The target was acetoin utilization protein AcuA from Eubacteriales, possibly a single domain of it.

Target sequence: MSTACCAVESLKTSLGEILIEGPLEAAKLEELSMNNKLTVFRPPAKQKEALAAIARLPEGMVYIARYGREIAGYVTFHYPDGFSRWSRHPAVLELGGIEISPDWRQRGIGVALLREAFSNPVMENHIIVTVEFCWHWDLKSSGLDLFMYQKMLARLFGSVGLSRRDTDDPDIVEHPANVLMVRVGANVSCEDNMKFDNMLFEDSGYKI

Starting nanobody (VHH), numbered sequentially along the chain: EVQLVESGGGLVQAGGSLRLSCVASGITISDRAMAWYRQPPGNERDWVATIYGSRTRYADSVKGRFTVSRDNAKNTLYLQMNSLEPEDTATYYCWDLRSEIWGQGTLVTVSS

A model of the two together, with the target as the first chain:
Amino acid sequence: MSTACCAVESLKTSLGEILIEGPLEAAKLEELSMNNKLTVFRPPAKQKEALAAIARLPEGMVYIARYGREIAGYVTFHYPDGFSRWSRHPAVLELGGIEISPDWRQRGIGVALLREAFSNPVMENHIIVTVEFCWHWDLKSSGLDLFMYQKMLARLFGSVGLSRRDTDDPDIVEHPANVLMVRVGANVSCEDNMKFDNMLFEDSGYKI
Amino acid sequence: EVQLVESGGGLVQAGGSLRLSCVASGITISDRAMAWYRQPPGNERDWVATIYGSRTRYADSVKGRFTVSRDNAKNTLYLQMNSLEPEDTATYYCWDLRSEIWGQGTLVTVSS
Repeated sequence: MSTACCAVESLKTSLGEILIEGPLEAAKLEELSMNNKLTVFRPPAKQKEALAAIARLPEGMVYIARYGREIAGYVTFHYPDGFSRWSRHPAVLELGGIEISPDWRQRGIGVALLREAFSNPVMENHIIVTVEFCWHWDLKSSGLDLFMYQKMLARLFGSVGLSRRDTDDPDIVEHPANVLMVRVGANVSCEDNMKFDNMLFEDSGYKI
Repeated sequence: EVQLVESGGGLVQAGGSLRLSCVASGITISDRAMAWYRQPPGNERDWVATIYGSRTRYADSVKGRFTVSRDNAKNTLYLQMNSLEPEDTATYYCWDLRSEIWGQGTLVTVSS
């Protein structure tokens, strides 16, 4: 089970020392505060509740970056929602979200979060997917336009081995900026990887 | 509309057992994560257990004593509670993670 290992790394920044740790139990998350600019998905108090809920899911994992007792950023992993095409594959684990507070951005914290998470051996047992929907992106706080934000995310996820995969998934093809990124863990069987590849295109009408 | 209705609570002696049920309507429990929470008198709600697919996760305080399960044909979530202790006294709620809807709760009282 993925919850047996909790590692801590330190990252020195011009604003102070950030601790990177996870996977964190919900009780530990509840002891921490959320930076008030972590607002991409939900208001901070509600997002902390959502992080705790993810930490309580079977094989749910939350990694955080914190300054003292304040969460400055996080990344989440969980099984895909049952409405998702990707939930039909037993080895798929979704990278559900990553957020760094505007107070702490551009200091390598996002890369450090991902590297710490992907150092966990359990990640090698999974096909990690992230579905990038542009309506979730914090364009205002980042100062990036849509294209620049997508490129930043692709570079960020690429740092840990995720790469773009084409698909006919209706939600992804709805917007040109939406993308699927995938990393196949080293322990994933050839059979499971082939099963995943066969899920990428399910509607022959997509072939143009 | 989503509705969750808990039942099966009651008074039980320490060491005893109860099985709680949560009947869902407006959702299909088999395609999402479902959870049990409890609220002891005068305290905040505490997480108890989560089930998604065939996978489960438990709070340390109930691990080994409680079992979450479901019957997909009846669209019903269960909590089997064994070796009950007075500190298990609480109102028990089922919760749908996706809709964030709570049931109305069922009271469990464990007497010493």

All structures and binding effects described here were computed, not measured.

## Trial 1

The R57→K/L97→D/R98→D variant was predicted to bind far less tightly than the running best, then the starting design. It could not be placed reliably on the target. In CDR2, R57 had formed a salt bridge with target E25 and hydrogen bonds to the backbone of target A55, L57 and G60. In CDR3, L97 had grazed target A53 and L57, while R98 had paired with target D81. The new aspartates may have been unwelcome beside a nonpolar patch and an acid.

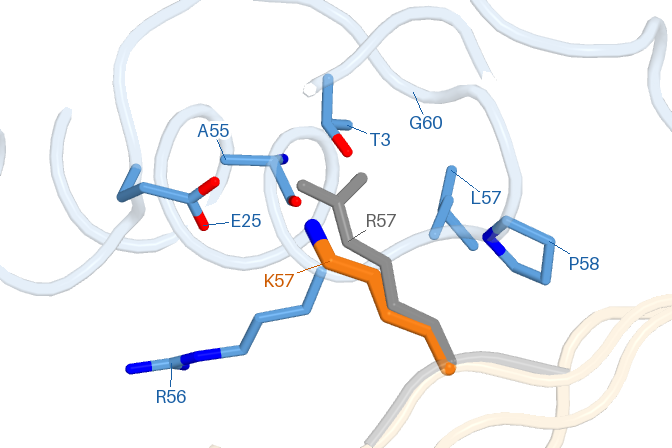
R57→K near target E25, A55 and L57, with the variant laid onto the earlier pose (old side chain gray, new one orange, target residues blue). Dashes in these pictures mark polar contacts in a single prediction; the text follows the consensus of the predictions, so the two can differ.

## Trial 2

Predicted affinity following Y52→R/R57→G/R98→H fell sharply relative to the running best. Again no dependable pose emerged. Y52 in CDR2 had rested against target P58 and Y79 and hydrogen-bonded to the backbone of target P80 and G82. Replacing it along with the arginines that paired with target E25 and D81 may have removed too many anchors at once.

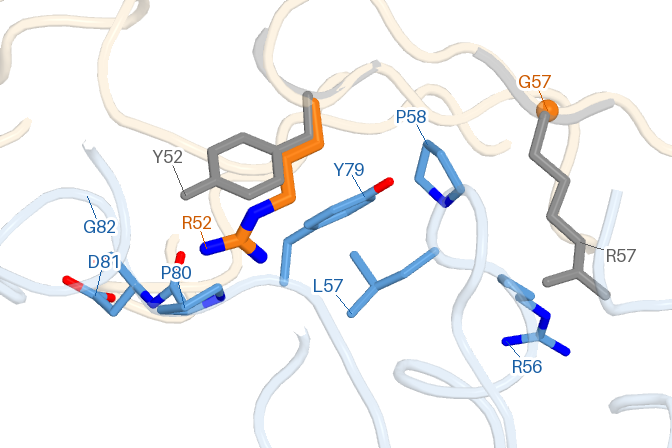
Y52→R/R57→G near target P58, Y79 and P80, with the variant laid onto the earlier pose.

## Trial 3

One would have expected the T28→S/G53→K/L97→F variant to bind much more tightly than the running best, which it replaced. Binder position 28 in CDR1 had no lasting contact before or after, and K53 in CDR2 only brushed target S87, where glycine had made no stable contact. F97 settled against target A53 and L57, which leucine had scarcely reached. The larger ring plausibly covered this nonpolar patch better, although its contribution was not isolated.

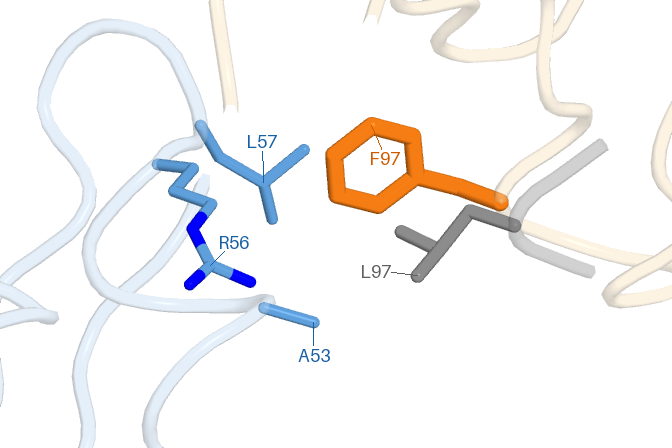
L97→F beside target A53, R56 and L57.

## Trial 4

Predicted binding after Y52→S/R98→F was greatly improved, and the variant became the running best. S52 gave up the tyrosine's contacts with target Y79, P80 and G82, but stayed against target P58 and hydrogen-bonded to target E59. F98 traded the salt bridge with target D81 for packing against target H78, P80 and D81.

Elsewhere in the binder, R32 took over the pairing with target D81, R55 hydrogen-bonded to the backbone of target P58, and F97 reached target I54. Binder T50 lost its contacts with target R56 and P58, and R55 its bond to target P90. The smaller serine and the new ring may together have let the binder seat more snugly.

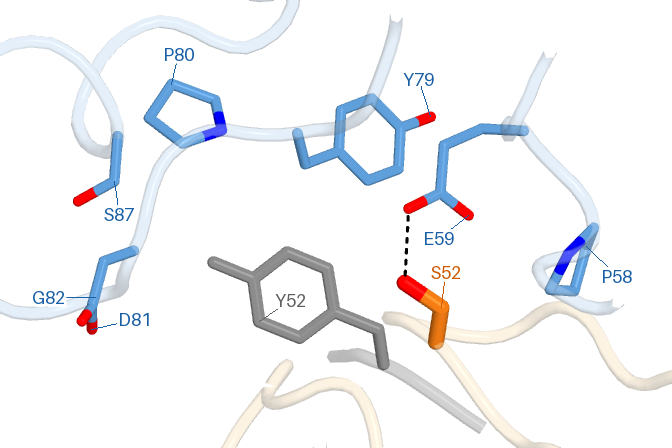
Y52→S beside target P58, E59 and Y79.

## Trial 5

The R57→N/S99→R/E100→D variant was predicted to bind about as well as the running best, and was not kept. N57 lost the salt bridge with target E25, hydrogen-bonded to the backbone of target R56 instead of A55, and remained against target P58. In CDR3, R99 lay against target F83, whereas serine had made no lasting contact. The shorter D100 lost the glutamate's salt bridge with target R42. Gains and losses may have cancelled.

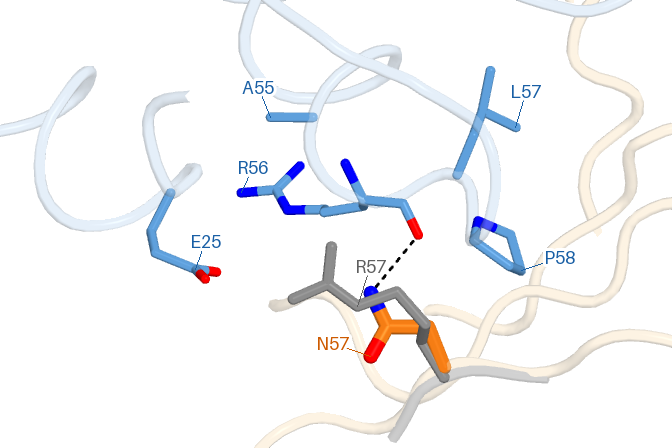
R57→N beside target E25, A55, R56 and P58.

## Trial 6

Computed affinity following R57→N/S99→R was roughly maintained, and the running best stood. N57 behaved as before, while R99 only grazed target F83. Binder K53 gained a hydrogen bond to the backbone of target S87, and binder R55 a contact with target E59. The outcome matched trial 5, suggesting that glutamate and aspartate at binder position 100 differed little in this setting.

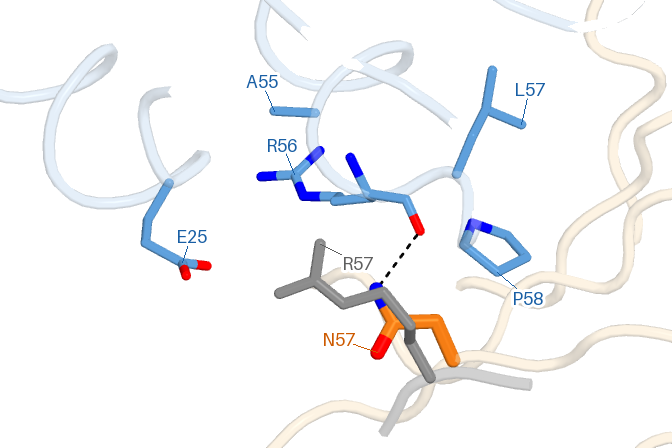
R57→N with target E25, R56, L57 and P58.

## Trial 7

One would have expected the R32→L/R55→N/R57→N variant to bind more weakly than the running best, and it was set aside. L32 in CDR1 lost the salt bridge with target D81 and only skimmed target G82. N55 stayed against target P58 but no longer hydrogen-bonded to its backbone. N57 exchanged its links to target E25 and A55 for hydrogen bonds to the backbone of target R56 and L57. Leaving both target acids without their arginine partners was a plausible cost.

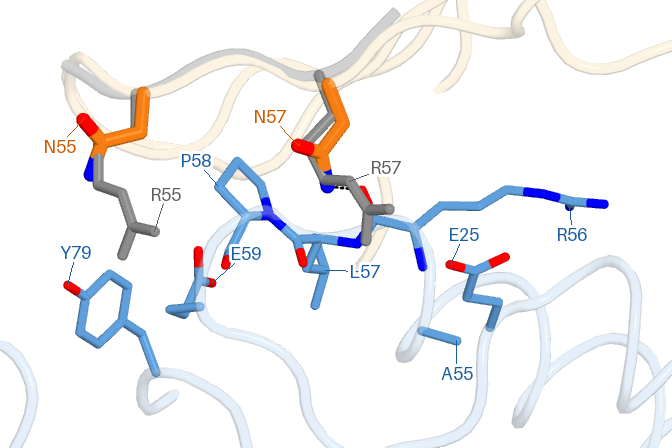
R55→N/R57→N beside target E25, R56, P58 and E59.

## Trial 8

Predicted binding after R32→L/R57→N was reduced, so the running best was unchanged. L32 again made only a glancing contact with target G82, and N57 hydrogen-bonded to the backbone of target R56. Keeping binder R55 did not prevent the decline. Since N57 had been tolerated in trials 5 and 6, the loss of a partner for target D81 was the likelier cause.

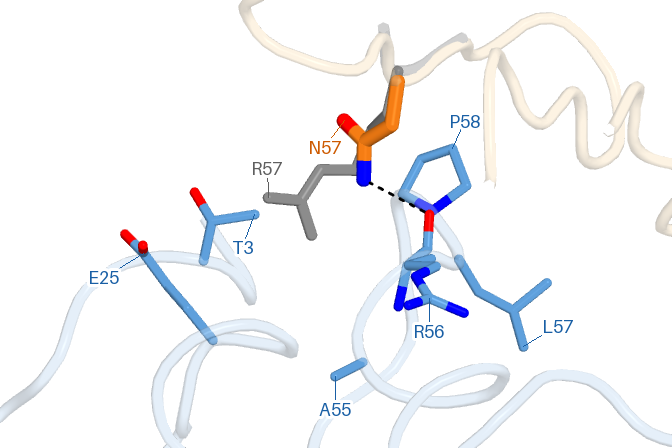
R57→N near target E25, A55 and R56.

## Trial 9

The S52→Y/K53→N/F98→R variant was predicted to bind far less tightly than the running best, and was dropped. The pose shifted. Y52 regained contacts with target Y79 and P80 at the expense of the hydrogen bond to target E59, while N53 lost the lysine's packing against target Y79. R98 paired with target D81 but gave up the ring's contacts with target H78 and P80. Binder R32 lost its salt bridge and binder W95 left target A53. This largely undid trial 4, supporting the value of binder S52 and F98 as a pair.

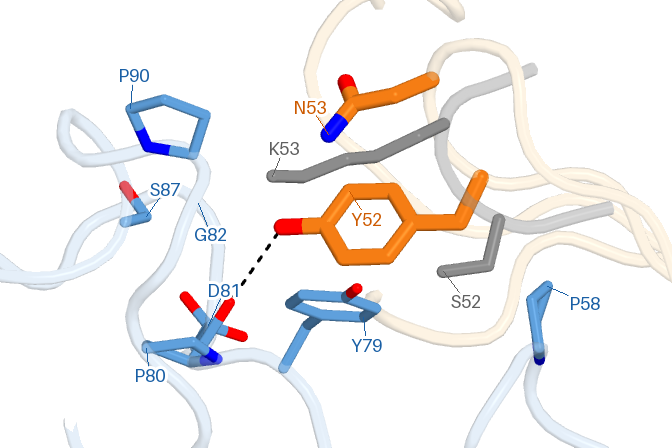
S52→Y/K53→N beside target P58, Y79, P80 and S87.

## Trial 10

Modelled affinity following S52→Y/F98→R/E100→L decreased steeply, and the running best stayed. No trustworthy pose was found, so the new contacts were unknown. The variant repeated the reversions at binder positions 52 and 98, and leucine could not have preserved the salt bridge from binder E100 to target R42. Losing that charge may have further unsettled the complex.

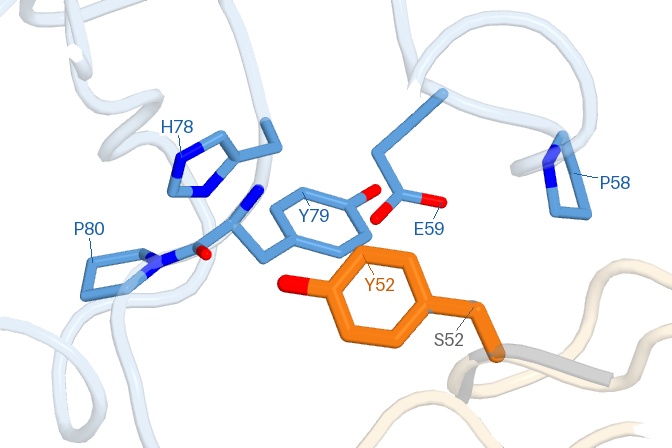
S52→Y near target P58, E59 and Y79, with the variant laid onto the earlier pose.

## Trial 11

One would have expected the R32→L/R57→N/S99→R variant to bind more tightly than the running best, and it was carried forward. L32 nestled against target G82 and F83, while R99 took over the salt bridge with target D81 and also lay against F83. N57 again gave up target E25 and bonded to the backbone of target R56. Binder K53 gained a hydrogen bond to target S87, and binder R55 added contacts with target E59 and Y79.

Without R99 this combination had been predicted to be worse (trial 8), and without L32 about even (trial 6). The two therefore appeared to depend on each other: leucine probably freed target D81 for the new arginine while adding nonpolar contact of its own.

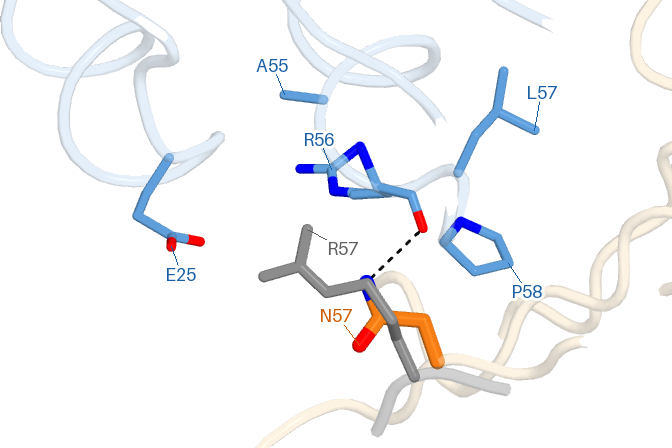
R57→N against target R56, L57 and P58.

## Trial 12

Predicted binding after K53→N/F98→R/E100→S was greatly reduced, and the variant was discarded. Its position on the target was uncertain. The substitutions removed the lysine that touched target Y79 and S87, the ring against target H78 and P80, and the charge paired with target R42. R98 may also have had little to offer, since binder R99 already served target D81.

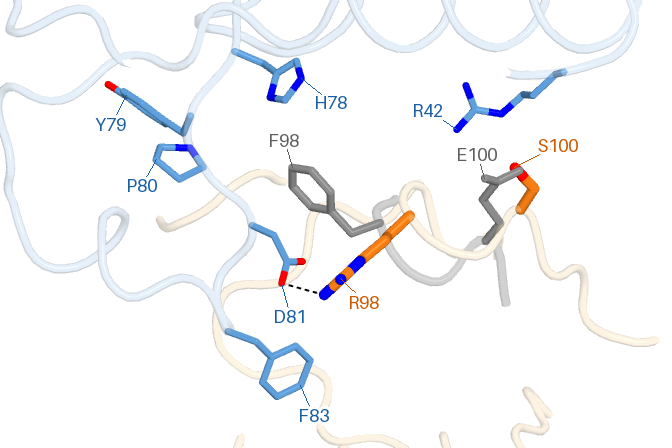
F98→R/E100→S with target R42, H78, P80 and D81.

## Trial 13

The K53→R/R55→Q/F97→L variant was predicted to bind about as tightly as the running best, and was not adopted. R53 reproduced the lysine's contacts with target Y79 and S87. Q55 kept only the packing against target P58, which binder S52 lost. L97 still covered target A53 and L57, though not I54. The thinner contacts did not explain the level outcome, but it suggested that neither R55 nor F97 was indispensable to this binder.

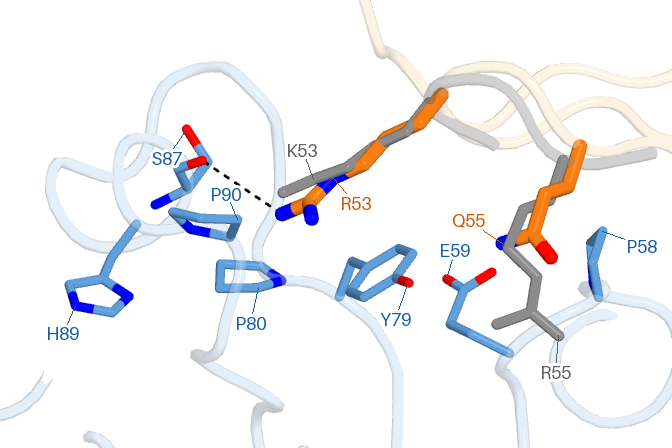
K53→R/R55→Q beside target P58, E59, Y79 and S87.

## Trial 14

Computed affinity following S52→W/F98→R/R99→I dropped far below that of the running best, which was retained. No reliable pose was obtained. Tryptophan brought bulk where serine had fitted beside target P58 and E59, the ring at binder position 98 was gone, and isoleucine could not form a salt bridge with target D81. Any of these could have contributed.

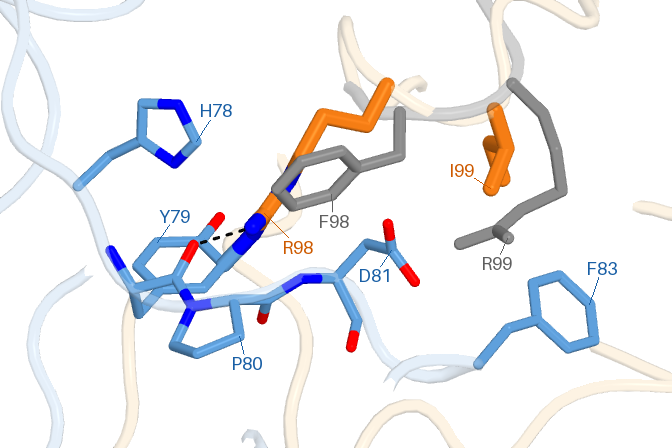
F98→R/R99→I with target H78, P80, D81 and F83.

## Trial 15

One would have expected the S28→V/F97→Y/F98→L variant to bind much more weakly than the running best, and it was not kept. V28, like the serine, only brushed target F83. Y97 stayed against target A53 and L57 and hydrogen-bonded to the A53 backbone, but lost target I54. L98 lay against target D81 and F83 instead of reaching H78 and P80, and binder R99 lost its contacts with D81 and F83. Leucine may have displaced its neighbor, suggesting that hydrophobicity alone was not enough at binder position 98.

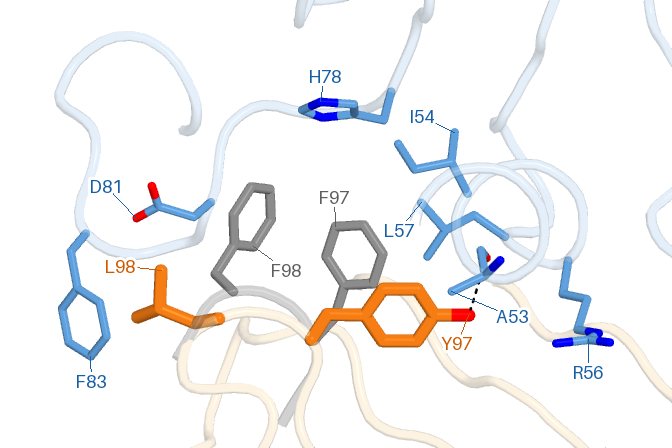
F97→Y/F98→L beside target A53, L57, H78, D81 and F83.

## Trial 16

Predicted binding after A33→V/T56→S/F98→V was sharply reduced, leaving the running best in place. The variant had no dependable pose. Binder A33 in CDR1 and T56 in CDR2 had only lightly touched target L57 and P58, respectively. Losing the more extensive packing of F98 seemed the likelier cause, though crowding by V33 could not be excluded.

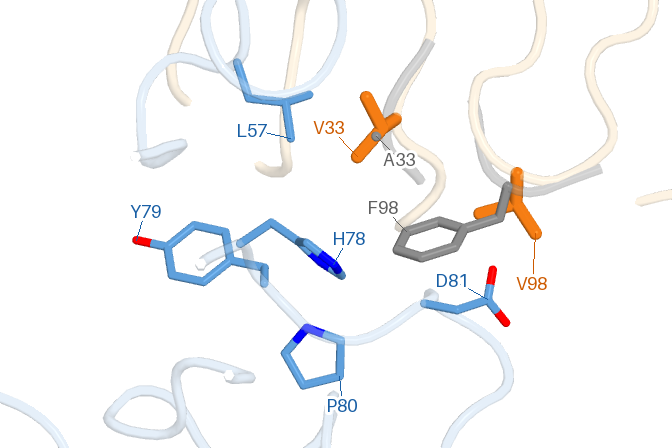
A33→V/F98→V with target L57, H78, P80 and D81.

## Final design and target preferences

The best design overall came from trial 11 and carried T28→S/R32→L/Y52→S/G53→K/R57→N/L97→F/R98→F/S99→R. It was predicted to bind far better than the starting design, with a confidently modelled interface.

Final sequence: EVQLVESGGGLVQAGGSLRLSCVASGISISDLAMAWYRQPPGNERDWVATISKSRTNYADSVKGRFTVSRDNAKNTLYLQMNSLEPEDTATYYCWDFFREIWGQGTLVTVSS

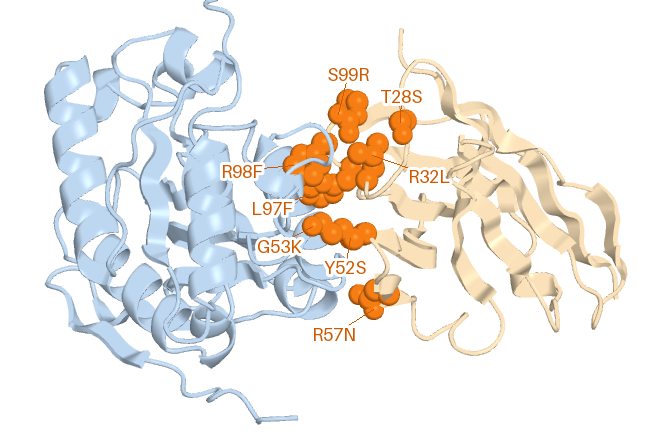
The whole final complex, with the target pale blue, the binder pale orange and side chains that differ from the start as orange spheres.

Along the target's H78 to F83 stretch, the predictions favored phenylalanine at binder position 98 against H78 and P80, an arginine to pair with D81, and nonpolar cover for G82 and F83. Binder R99 together with L32 supplied the last two best, with binder I27 also against F83.

At the target's A53 to R56 helix and the loop after it, they favored a hydrophobic phenylalanine or leucine at binder position 97, alongside binder W47, T50 and W95. Around target P58 and E59, they favored the small, polar binder S52, with R55 and N57 bonding to the target backbone. Lysine or arginine at binder position 53 suited target Y79 and S87. Binder E100 paired with target R42, although that salt bridge, like the one to target E25, appeared dispensable in some combinations.

The predictions argued against leaving target D81 unpaired, adding acids at binder positions 97 and 98, returning bulk to position 52, and especially replacing F98. Every variant that replaced F98 was predicted to bind far more weakly, although each also carried other substitutions.